The target is an OsmC family peroxiredoxin from Chloroflexota.

Target sequence: MSNVALKWTGEDSQLFIGRDSFGHVVLSGSWPKDDPNWQEWKALKPSDLLLLSLASCSGYDVVMILGRQRQKLTNLYINVEGKQASEPPYQFTDIHMHYILEGEDLDESKVARAIQLSEERYCSVAATIRGVAKITHSYEIK

Starting binder sequence: GPTFENVDEFAAYIWDAIYNGMDPRELLQIIDEYFEFVREQDLSPSERRAAFQEGYEMQREALQLLAEQ

The two are predicted to dock like this:
């Protein structure tokens, strides 16, 4: 069972301190879209946390699966793009994950299968949000 | 059946079979062969422990797949 907590920092703040089930800390918050300082974020954007959780969950699966198959993965980068509905509550409608992998003699079919297995079987975040947001993926091996 | 030079080679073969959808009952039999293979290898105590741990992970996955049928 996962049990997390979030505490507002107060005093006209849009900032929150959160902890995961093990007590690891994260800072999140939101700025109005018309704020001229938007690009100088002090905390994680709440909707981006959803995208990061998806990337983290799927990335872990891919690393684990390839490692079990003794593929020599040396680097993994995941670009995630989320499209939101134009009307409240602005839910994600489309999420695309682009994997960039580096390694020694990586087997492309095993890479493709690892991504597929994560999406279809092992990634709990993907399973949770599937049906509301369409999740697609692509990859490249450098 | 196939032959293997070392524990890592056998383990990778079994994980490939798991991820490519081999029948779980066949998986369990091959995992039993893996455990016998590990016992026969000249491994340090820590290497033997790690190899058995990985075998238990394979077995757990195969049992999960069997339960889903």
């Amino acid at each position: 069972m996962s049990n997390v907590a979030l505490k507002w920092t107060g005093e006209d703040s849009q900032l929150f301190i959160g902890r995961d089930s093990f007590g690891h800390v994260v800072l999140s918050g939101s700025w109005p879209k018309d704020d001229p300082n938007w690009q100088e974020w002090k905390a994680l954007k709440p909707s981006d946390l959803l995208l990061l959780s998806l990337a983290s969950c799927s990335g872990y699966d891919v690393v684990m699966i390839l490692g079990r198959q003794r593929q020599k993965l040396t680097n993994l980068y995941i670009n995630v793009e989320g499209k939101q509905a134009s009307e409240p509550p602005y839910q994600f409608t489309d999420i695309h994950m682009h994997y960039i992998l580096e390694g020694e003699d990586l087997d492309e079919s095993k890479v493709a299968r690892a991504i597929q297995l994560s999406e279809e079987r092992y990634c709990s975040v993907a399973a949770t949000i599937r049906g509301v947001a369409k999740i697609t993926h692509s990859y490249e091996i450098k | 059946g196939p032959t293997f030079e070392n524990v890592d080679e056998f383990a990778a073969y079994i994980w490939d079979a798991i991820y490519n959808g081999m029948d779980p009952r066949e998986l369990l039999q091959i995992i039993d062969e893996y455990f016998e293979f590990v016992r026969e290898q000249d491994l340090s105590p820590s290497e033997r422990r790690a190899a058995f741990q990985e075998g238990y992970e394979m077995q757990r996955e195969a049992l999960q797949l069997l339960a889903e049928q």

All structures and outcomes here are computed predictions, not experimental measurements.

## Trial 1

Does mutating the binder's aspartate 8 to glutamate and leucine 65 to methionine make it a better binder?

Prediction: No, it is about the same. In the binder's first helix, Glu8 keeps the salt bridge that Asp8 makes with Arg70, a target loop residue. In its third helix, Met65 only grazes the target's Arg121, as leucine does. Both mutations preserve the side chain's character, and neither is kept.

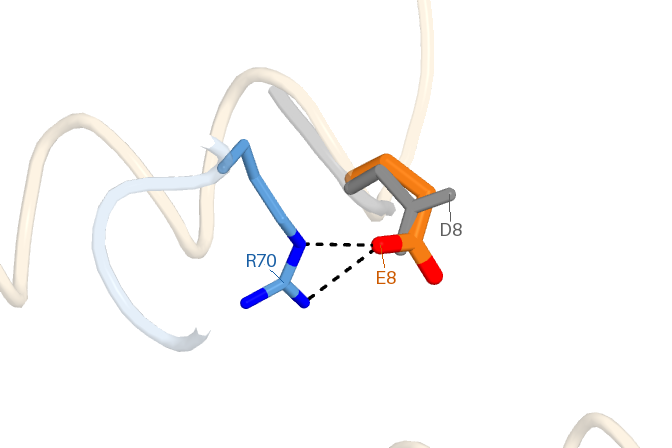
Aspartate 8 to glutamate beside Arg70, with the old side chain gray, the new one orange and the target's residues blue. Each close-up shows one of several predicted models, with close polar atoms joined by dashes; the description keeps to bonds found in a majority of the models.

## Trial 2

Will the target be bound less tightly after mutating aspartate 8 to glutamate and glutamine 59 to arginine?

Prediction: No, much more tightly. Glu8 again pairs with the target's Arg70, while position 59, in the third helix, makes no lasting target contact before or after. Trial 1 hints that Arg59 matters, but it is not tested alone and the contacts do not explain the gain. Both mutations carry forward into the best design so far.

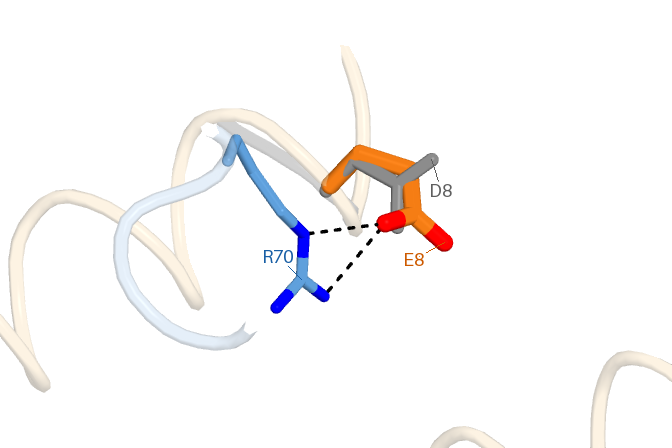
Aspartate 8 to glutamate, with the target's Arg70.

## Trial 3

How does mutating alanine 11 to serine and asparagine 20 to serine alter the way the binder recognises the target?

Prediction: Recognition worsens. Ser11 turns a glancing contact with the target's Arg70 into a hydrogen bond, and Ser20 brushes the target's Arg113 much as asparagine does. The contacts do not account for the loss, though serine's weak preference for helices might, since both sit in the first helix. Both are dropped.

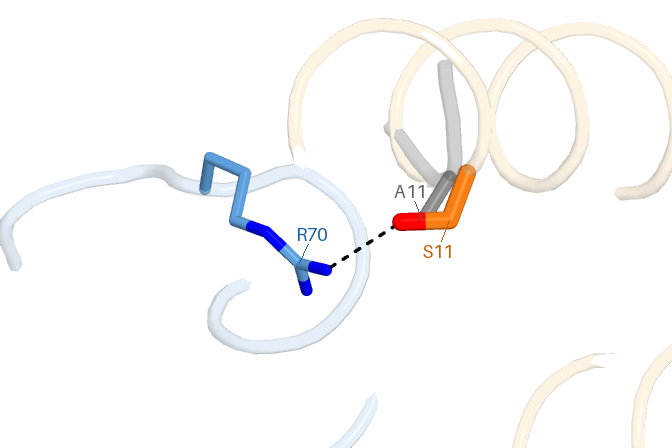
Alanine 11 to serine, with the target's Arg70.

## Trial 4

Would mutating tryptophan 15 to glutamine and glutamate 61 to methionine be a step backward for this binder?

Prediction: Yes, a large one, with no reliable bound arrangement. Trp15, in the first helix, normally lies against the target's Arg68. Glu61, in the third, forms a salt bridge with the target's Arg121 and both hydrogen-bonds to and rests against its Tyr122. Glutamine lacks the broad ring and methionine the charge, so either loss could be responsible. Neither mutation stays.

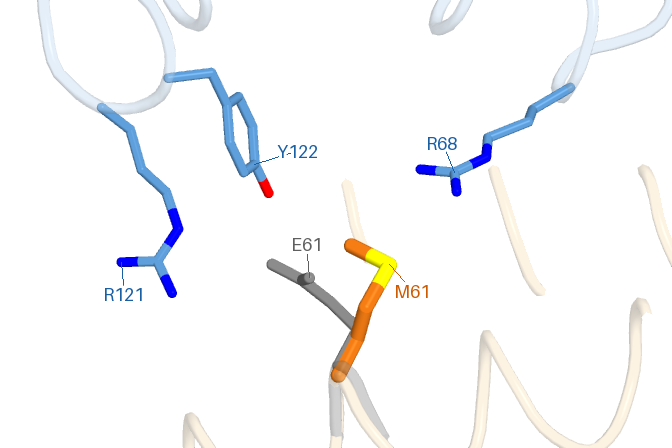
Glutamate 61 to methionine, laid onto the earlier design's pose, with the target's Arg68, Arg121 and Tyr122.

## Trial 5

Does mutating glutamate 8 to threonine and tyrosine 19 to glutamate improve the binder?

Prediction: No, it is far worse, and cannot be placed on the target with confidence. Tyr19, in the first helix, nestles against the target's Ile65, Arg68, Gln69, Leu117 and Tyr122 and hydrogen-bonds to Arg68. A charged glutamate probably suits this partly greasy site poorly, while Thr8 has no charge to pair with the target's Arg70. Both are discarded.

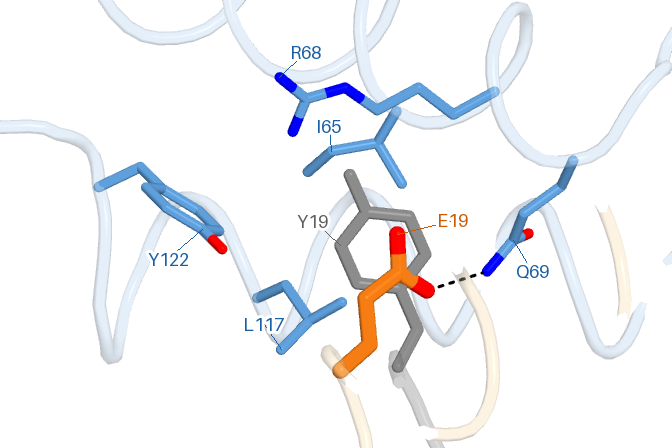
Tyrosine 19 to glutamate, with the target's Ile65, Arg68, Gln69, Leu117 and Tyr122.

## Trial 6

Will the target be held less tightly after mutating alanine 12 to glutamate and leucine 65 to phenylalanine?

Prediction: Yes, less tightly. In the first helix, Glu12 keeps alanine's contact with the target's Arg70 and adds a salt bridge to its Lys110. Phe65 presses on the target's Arg121, which leucine only grazes. However, the binder's Glu61 loses its salt bridge to that arginine, so the new contacts may come at the cost of a more valuable one. The pair is set aside.

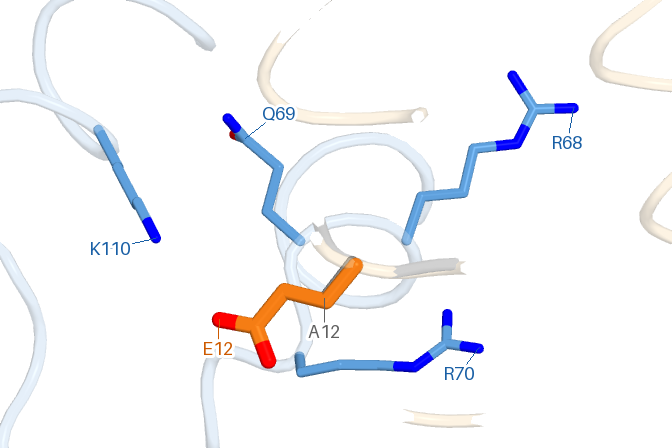
Alanine 12 to glutamate, with the target's Arg68, Gln69, Arg70 and Lys110.

## Trial 7

What does mutating aspartate 16 to glutamate and glutamate 61 to lysine do to recognition of the target?

Prediction: Recognition worsens sharply, and no dependable complex emerges. Asp16, in the first helix, hydrogen-bonds to the target's Gln69, and a longer side chain may not keep that geometry. Lys61 puts a positive charge where glutamate pairs with the target's Arg121. Repulsion is a plausible cause, although the mutations are not separated. Neither is retained.

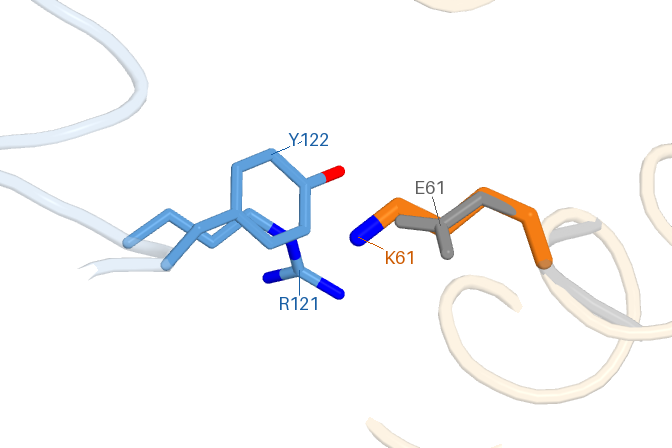
Glutamate 61 to lysine, laid onto the earlier design's pose, with the target's Arg121 and Tyr122.

## Trial 8

Would mutating alanine 11 to aspartate and glutamate 61 to aspartate set this binder back?

Prediction: Yes, a long way, leaving its position on the target uncertain. Asp11 adds a negative charge where alanine skims the target's Arg70. Asp61 keeps its charge but is a carbon shorter than glutamate, perhaps too short to engage the target's Arg121 and Tyr122 together. Both are dropped.

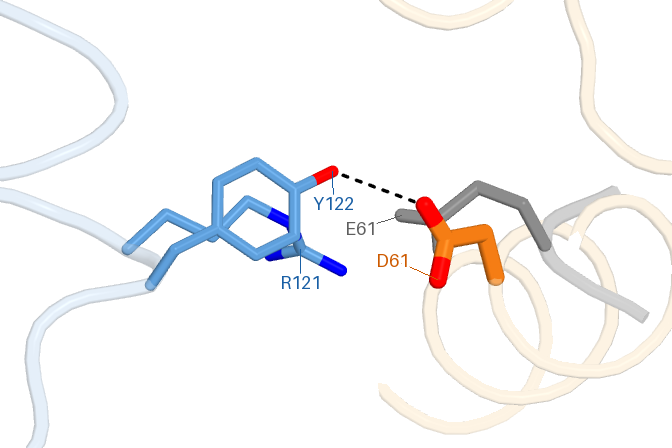
Glutamate 61 to aspartate, with the target's Arg121 and Tyr122.

## Trial 9

Does mutating alanine 11 to isoleucine and glutamate 61 to aspartate make this a better binder?

Prediction: No, a much worse one, again without a trustworthy placement. Position 11, beside the target's Arg70, is now greasy instead of acidic, yet the result matches trial 8. Suspicion falls on the shared Asp61 and its shorter reach toward the target's Arg121 and Tyr122, though position 11 may also need to stay small. Neither is kept.

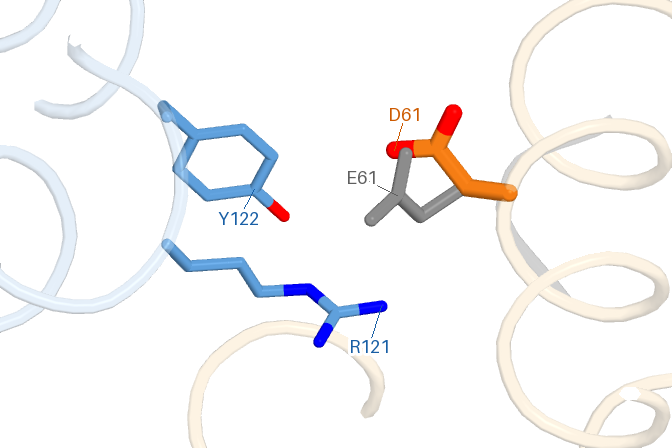
Glutamate 61 to aspartate, with the target's Arg121 and Tyr122.

## Trial 10

Will the target be bound less tightly after mutating alanine 12 to asparagine and glutamate 57 to tyrosine?

Prediction: Yes, far less tightly. Asn12 rests against the target's Arg70 as alanine does. In the third helix, Tyr57 makes only slight contact with the target's Arg68, where glutamate forms a salt bridge. That lost charge pair is the most visible explanation, but asparagine may also unsettle its helix. Both are rejected.

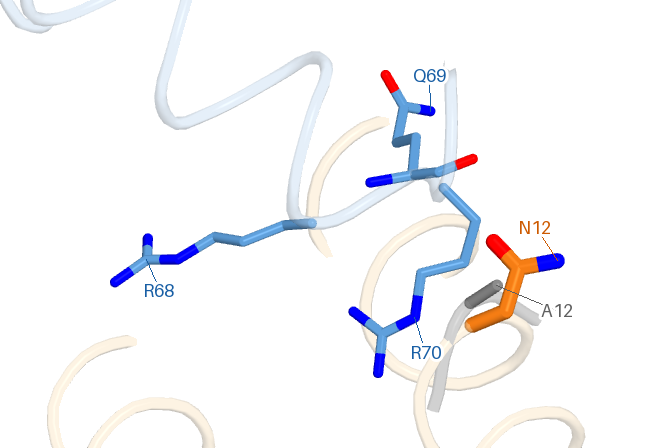
Alanine 12 to asparagine, with the target's Arg68, Gln69 and Arg70.

## Trial 11

How does mutating isoleucine 14 to valine and asparagine 20 to aspartate alter recognition of the target?

Prediction: Recognition improves. Position 14, in the first helix, makes no steady target contact with either side chain, and Asp20 gives up asparagine's light touch on the target's Arg113. The contacts do not explain the gain. Extra negative charge might suit this positive surface from a distance, but neither mutation can be credited alone. Both join the best design so far.

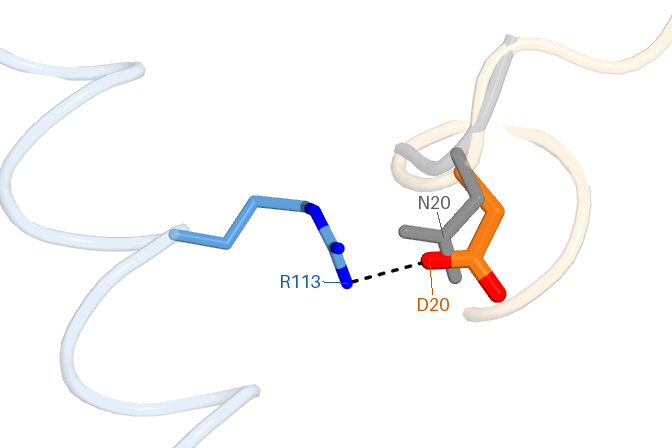
Asparagine 20 to aspartate, with the target's Arg113.

## Trial 12

Would mutating glutamate 54 to arginine and glutamate 68 to methionine be a step backward?

Prediction: Yes, binding worsens greatly. These third-helix glutamates form salt bridges with the target's Arg70 and Arg121, respectively. Arg54 has no stable contact, and Met68 merely brushes Arg121. The binder's Glu8 also loses its bridge to Arg70, suggesting that the disturbance spreads beyond the mutated positions. Neither mutation carries forward.

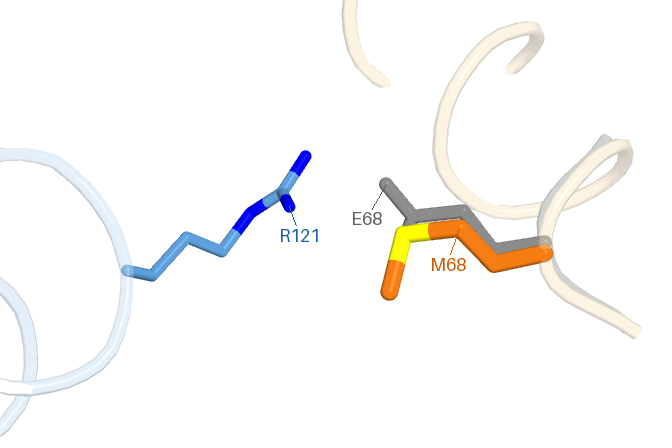
Glutamate 68 to methionine, with the target's Arg121.

## Trial 13

Does mutating phenylalanine 52 to leucine and leucine 65 to methionine give a better binder?

Prediction: No, it is essentially no different. Position 52, in the third helix, has no regular contact with the target either way, and Met65 skims the target's Arg121 as leucine does. As in trial 1, a like-for-like hydrophobic swap at the margin seems tolerated. The best design so far stands.

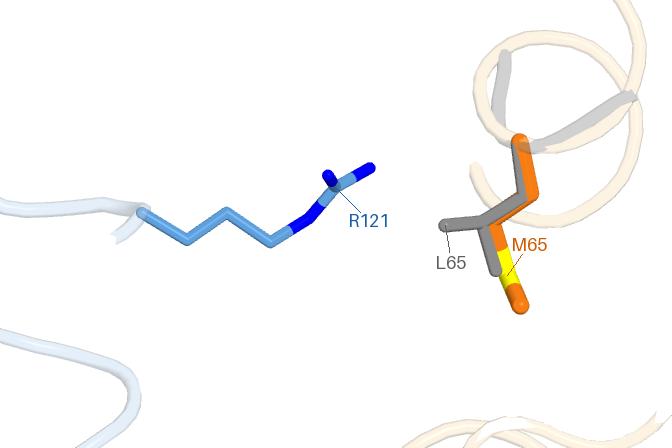
Leucine 65 to methionine, with the target's Arg121.

## Trial 14

Will the binder's grip loosen after mutating tyrosine 19 to phenylalanine and leucine 65 to lysine?

Prediction: Yes, considerably. Phe19 keeps the ring's contacts with the target's Ile65, Arg68, Gln69, Leu117 and Tyr122 and gains a backbone hydrogen bond to its Arg113. Lacking the hydroxyl, however, it loses the hydrogen bond to Arg68. Lys65 still only grazes the target's Arg121, but brings a like charge near it. Either could hurt, and both are dropped.

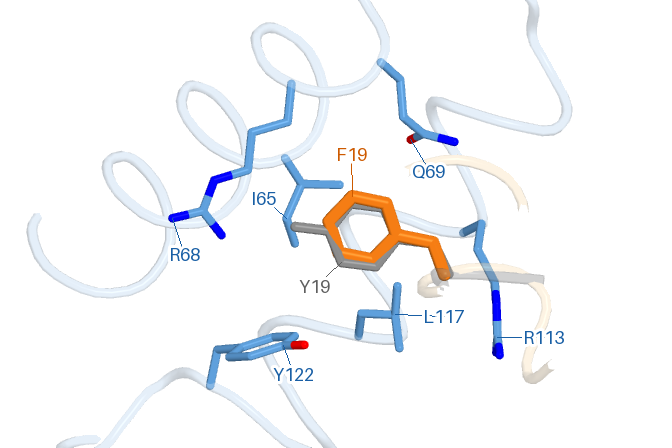
Tyrosine 19 to phenylalanine, with the target's Ile65, Arg68, Gln69, Arg113, Leu117 and Tyr122.

## Trial 15

How does mutating tyrosine 19 to phenylalanine and glutamate 68 to serine change recognition of the target?

Prediction: Recognition becomes far worse. Phe19 behaves as in trial 14, keeping its packing but losing the hydrogen bond to the target's Arg68. The short, neutral Ser68 gives up the salt bridge to the target's Arg121. The repeated decline suggests that the tyrosine hydroxyl matters, though each accompanying mutation has a possible cost of its own. Neither stays.

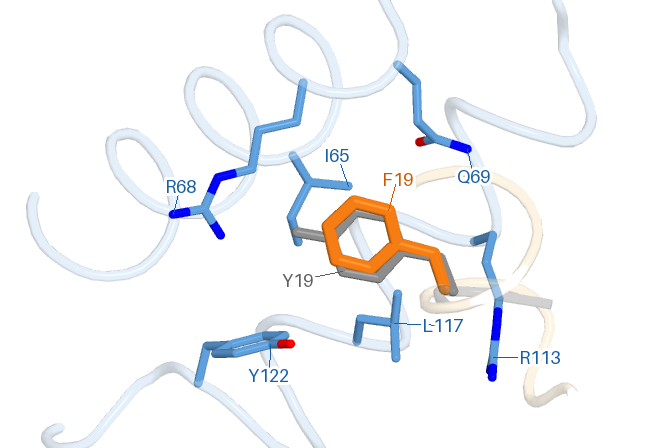
Tyrosine 19 to phenylalanine, with the target's Ile65, Arg68, Gln69, Arg113, Leu117 and Tyr122.

## Trial 16

Would mutating isoleucine 18 to leucine and arginine 25 to lysine be a step backward for this binder?

Prediction: No, more like standing still. In the first helix, Leu18 just reaches the target's Tyr122, where isoleucine has no steady contact. Position 25, in the second helix, remains unengaged. The binder's Glu61 gains a salt bridge to the target's Arg68, but added contacts need not bring a predicted gain. The pair is not adopted.

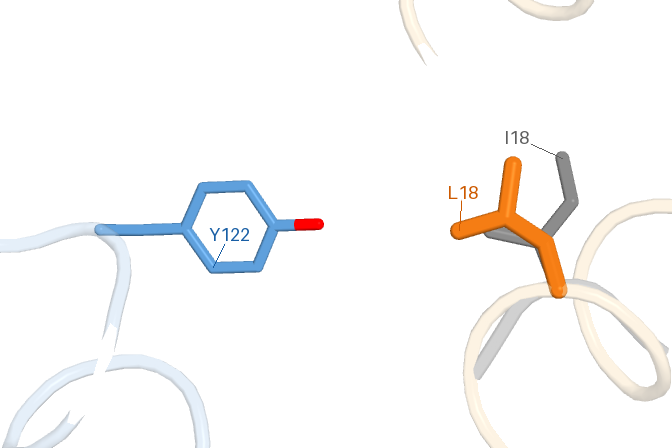
Isoleucine 18 to leucine, with the target's Tyr122.

## Trial 17

Does mutating alanine 12 to glutamate and aspartate 16 to tyrosine make this a better binder?

Prediction: No, a far worse one. Glu12 keeps alanine's contact with the target's Arg70, adds one with Gln69 and forms a salt bridge to Lys110. Tyr16 only brushes Gln69, losing the hydrogen bond to it and the salt bridge to Lys110 that Asp16 makes in the best design so far. Glu12 apparently cannot make up for that, and as in trial 6 may carry a cost itself. Both are discarded.

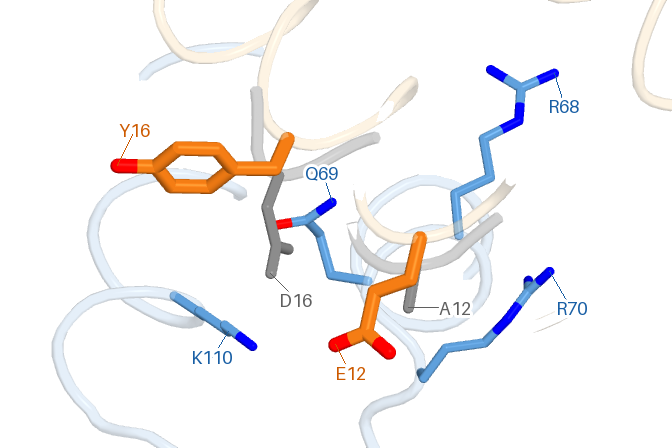
Alanine 12 to glutamate and aspartate 16 to tyrosine, with the target's Arg68, Gln69, Arg70 and Lys110.

## Trial 18

Will the target be bound less tightly after mutating tyrosine 19 to histidine and leucine 65 to aspartate?

Prediction: Yes, much less tightly, with no convincing bound arrangement. Histidine's smaller, more polar ring probably cannot reproduce both tyrosine's packing and its hydrogen bond to the target's Arg68. Asp65 offers an opposite charge near the target's Arg121, but aspartate is poor at supporting a helix. Their effects cannot be separated, and neither is kept.

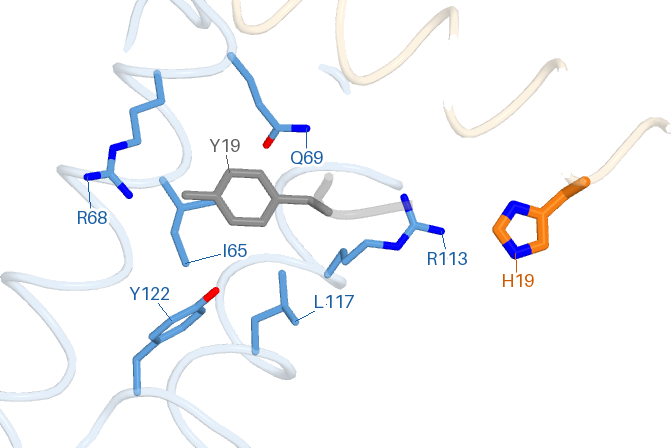
Tyrosine 19 to histidine, laid onto the earlier design's pose, with the target's Ile65, Arg68, Gln69, Arg113, Leu117 and Tyr122.

## The final design

The best design overall comes from trial 11 and carries aspartate 8 to glutamate, isoleucine 14 to valine, asparagine 20 to aspartate and glutamine 59 to arginine. It is predicted to bind far better than the starting design, with a confidently modelled interface.

Final binder sequence: GPTFENVEEFAAYVWDAIYDGMDPRELLQIIDEYFEFVREQDLSPSERRAAFQEGYEMRREALQLLAEQ

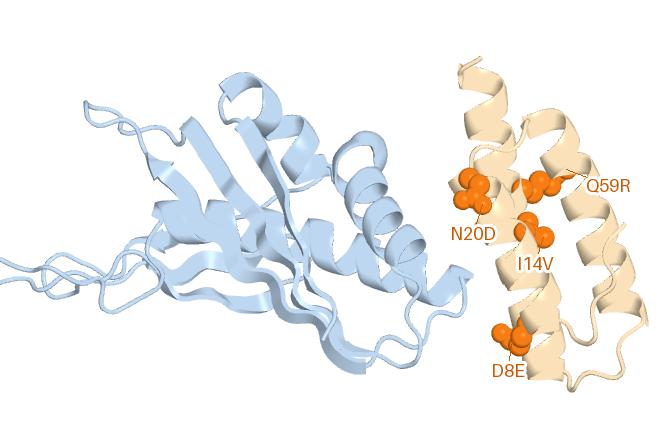
The whole final complex, with the target pale blue, the binder pale orange and the side chains that differ from the start as orange spheres.

## What this target wants

The predictions favor acidic side chains facing the target's positive ones: the binder's Glu8 and Glu54 toward Arg70, Glu57 toward Arg68, Glu61 and Glu68 toward Arg121, and Asp16 toward Lys110 and Gln69. At position 61 they favor glutamate specifically, probably because it has both the charge and the reach to engage Arg121 and Tyr122.

They also favor the binder's Trp15 against the target's Arg68, and Tyr19 with its ring among the target's Ile65, Arg68, Gln69, Leu117 and Tyr122 and its hydrogen bond to Arg68 intact. Alanine is the safest choice seen at binder positions 11 and 12, and leucine or methionine at 65.

The predictions argue against neutralising or reversing the interface acids, shortening Glu61, replacing Tyr19, or adding contacts at the expense of established salt bridges. Since the mutations come in pairs, each preference is an inference. The predicted gains involve positions with little or no target contact, so those deserve exploring while the central contacts are preserved.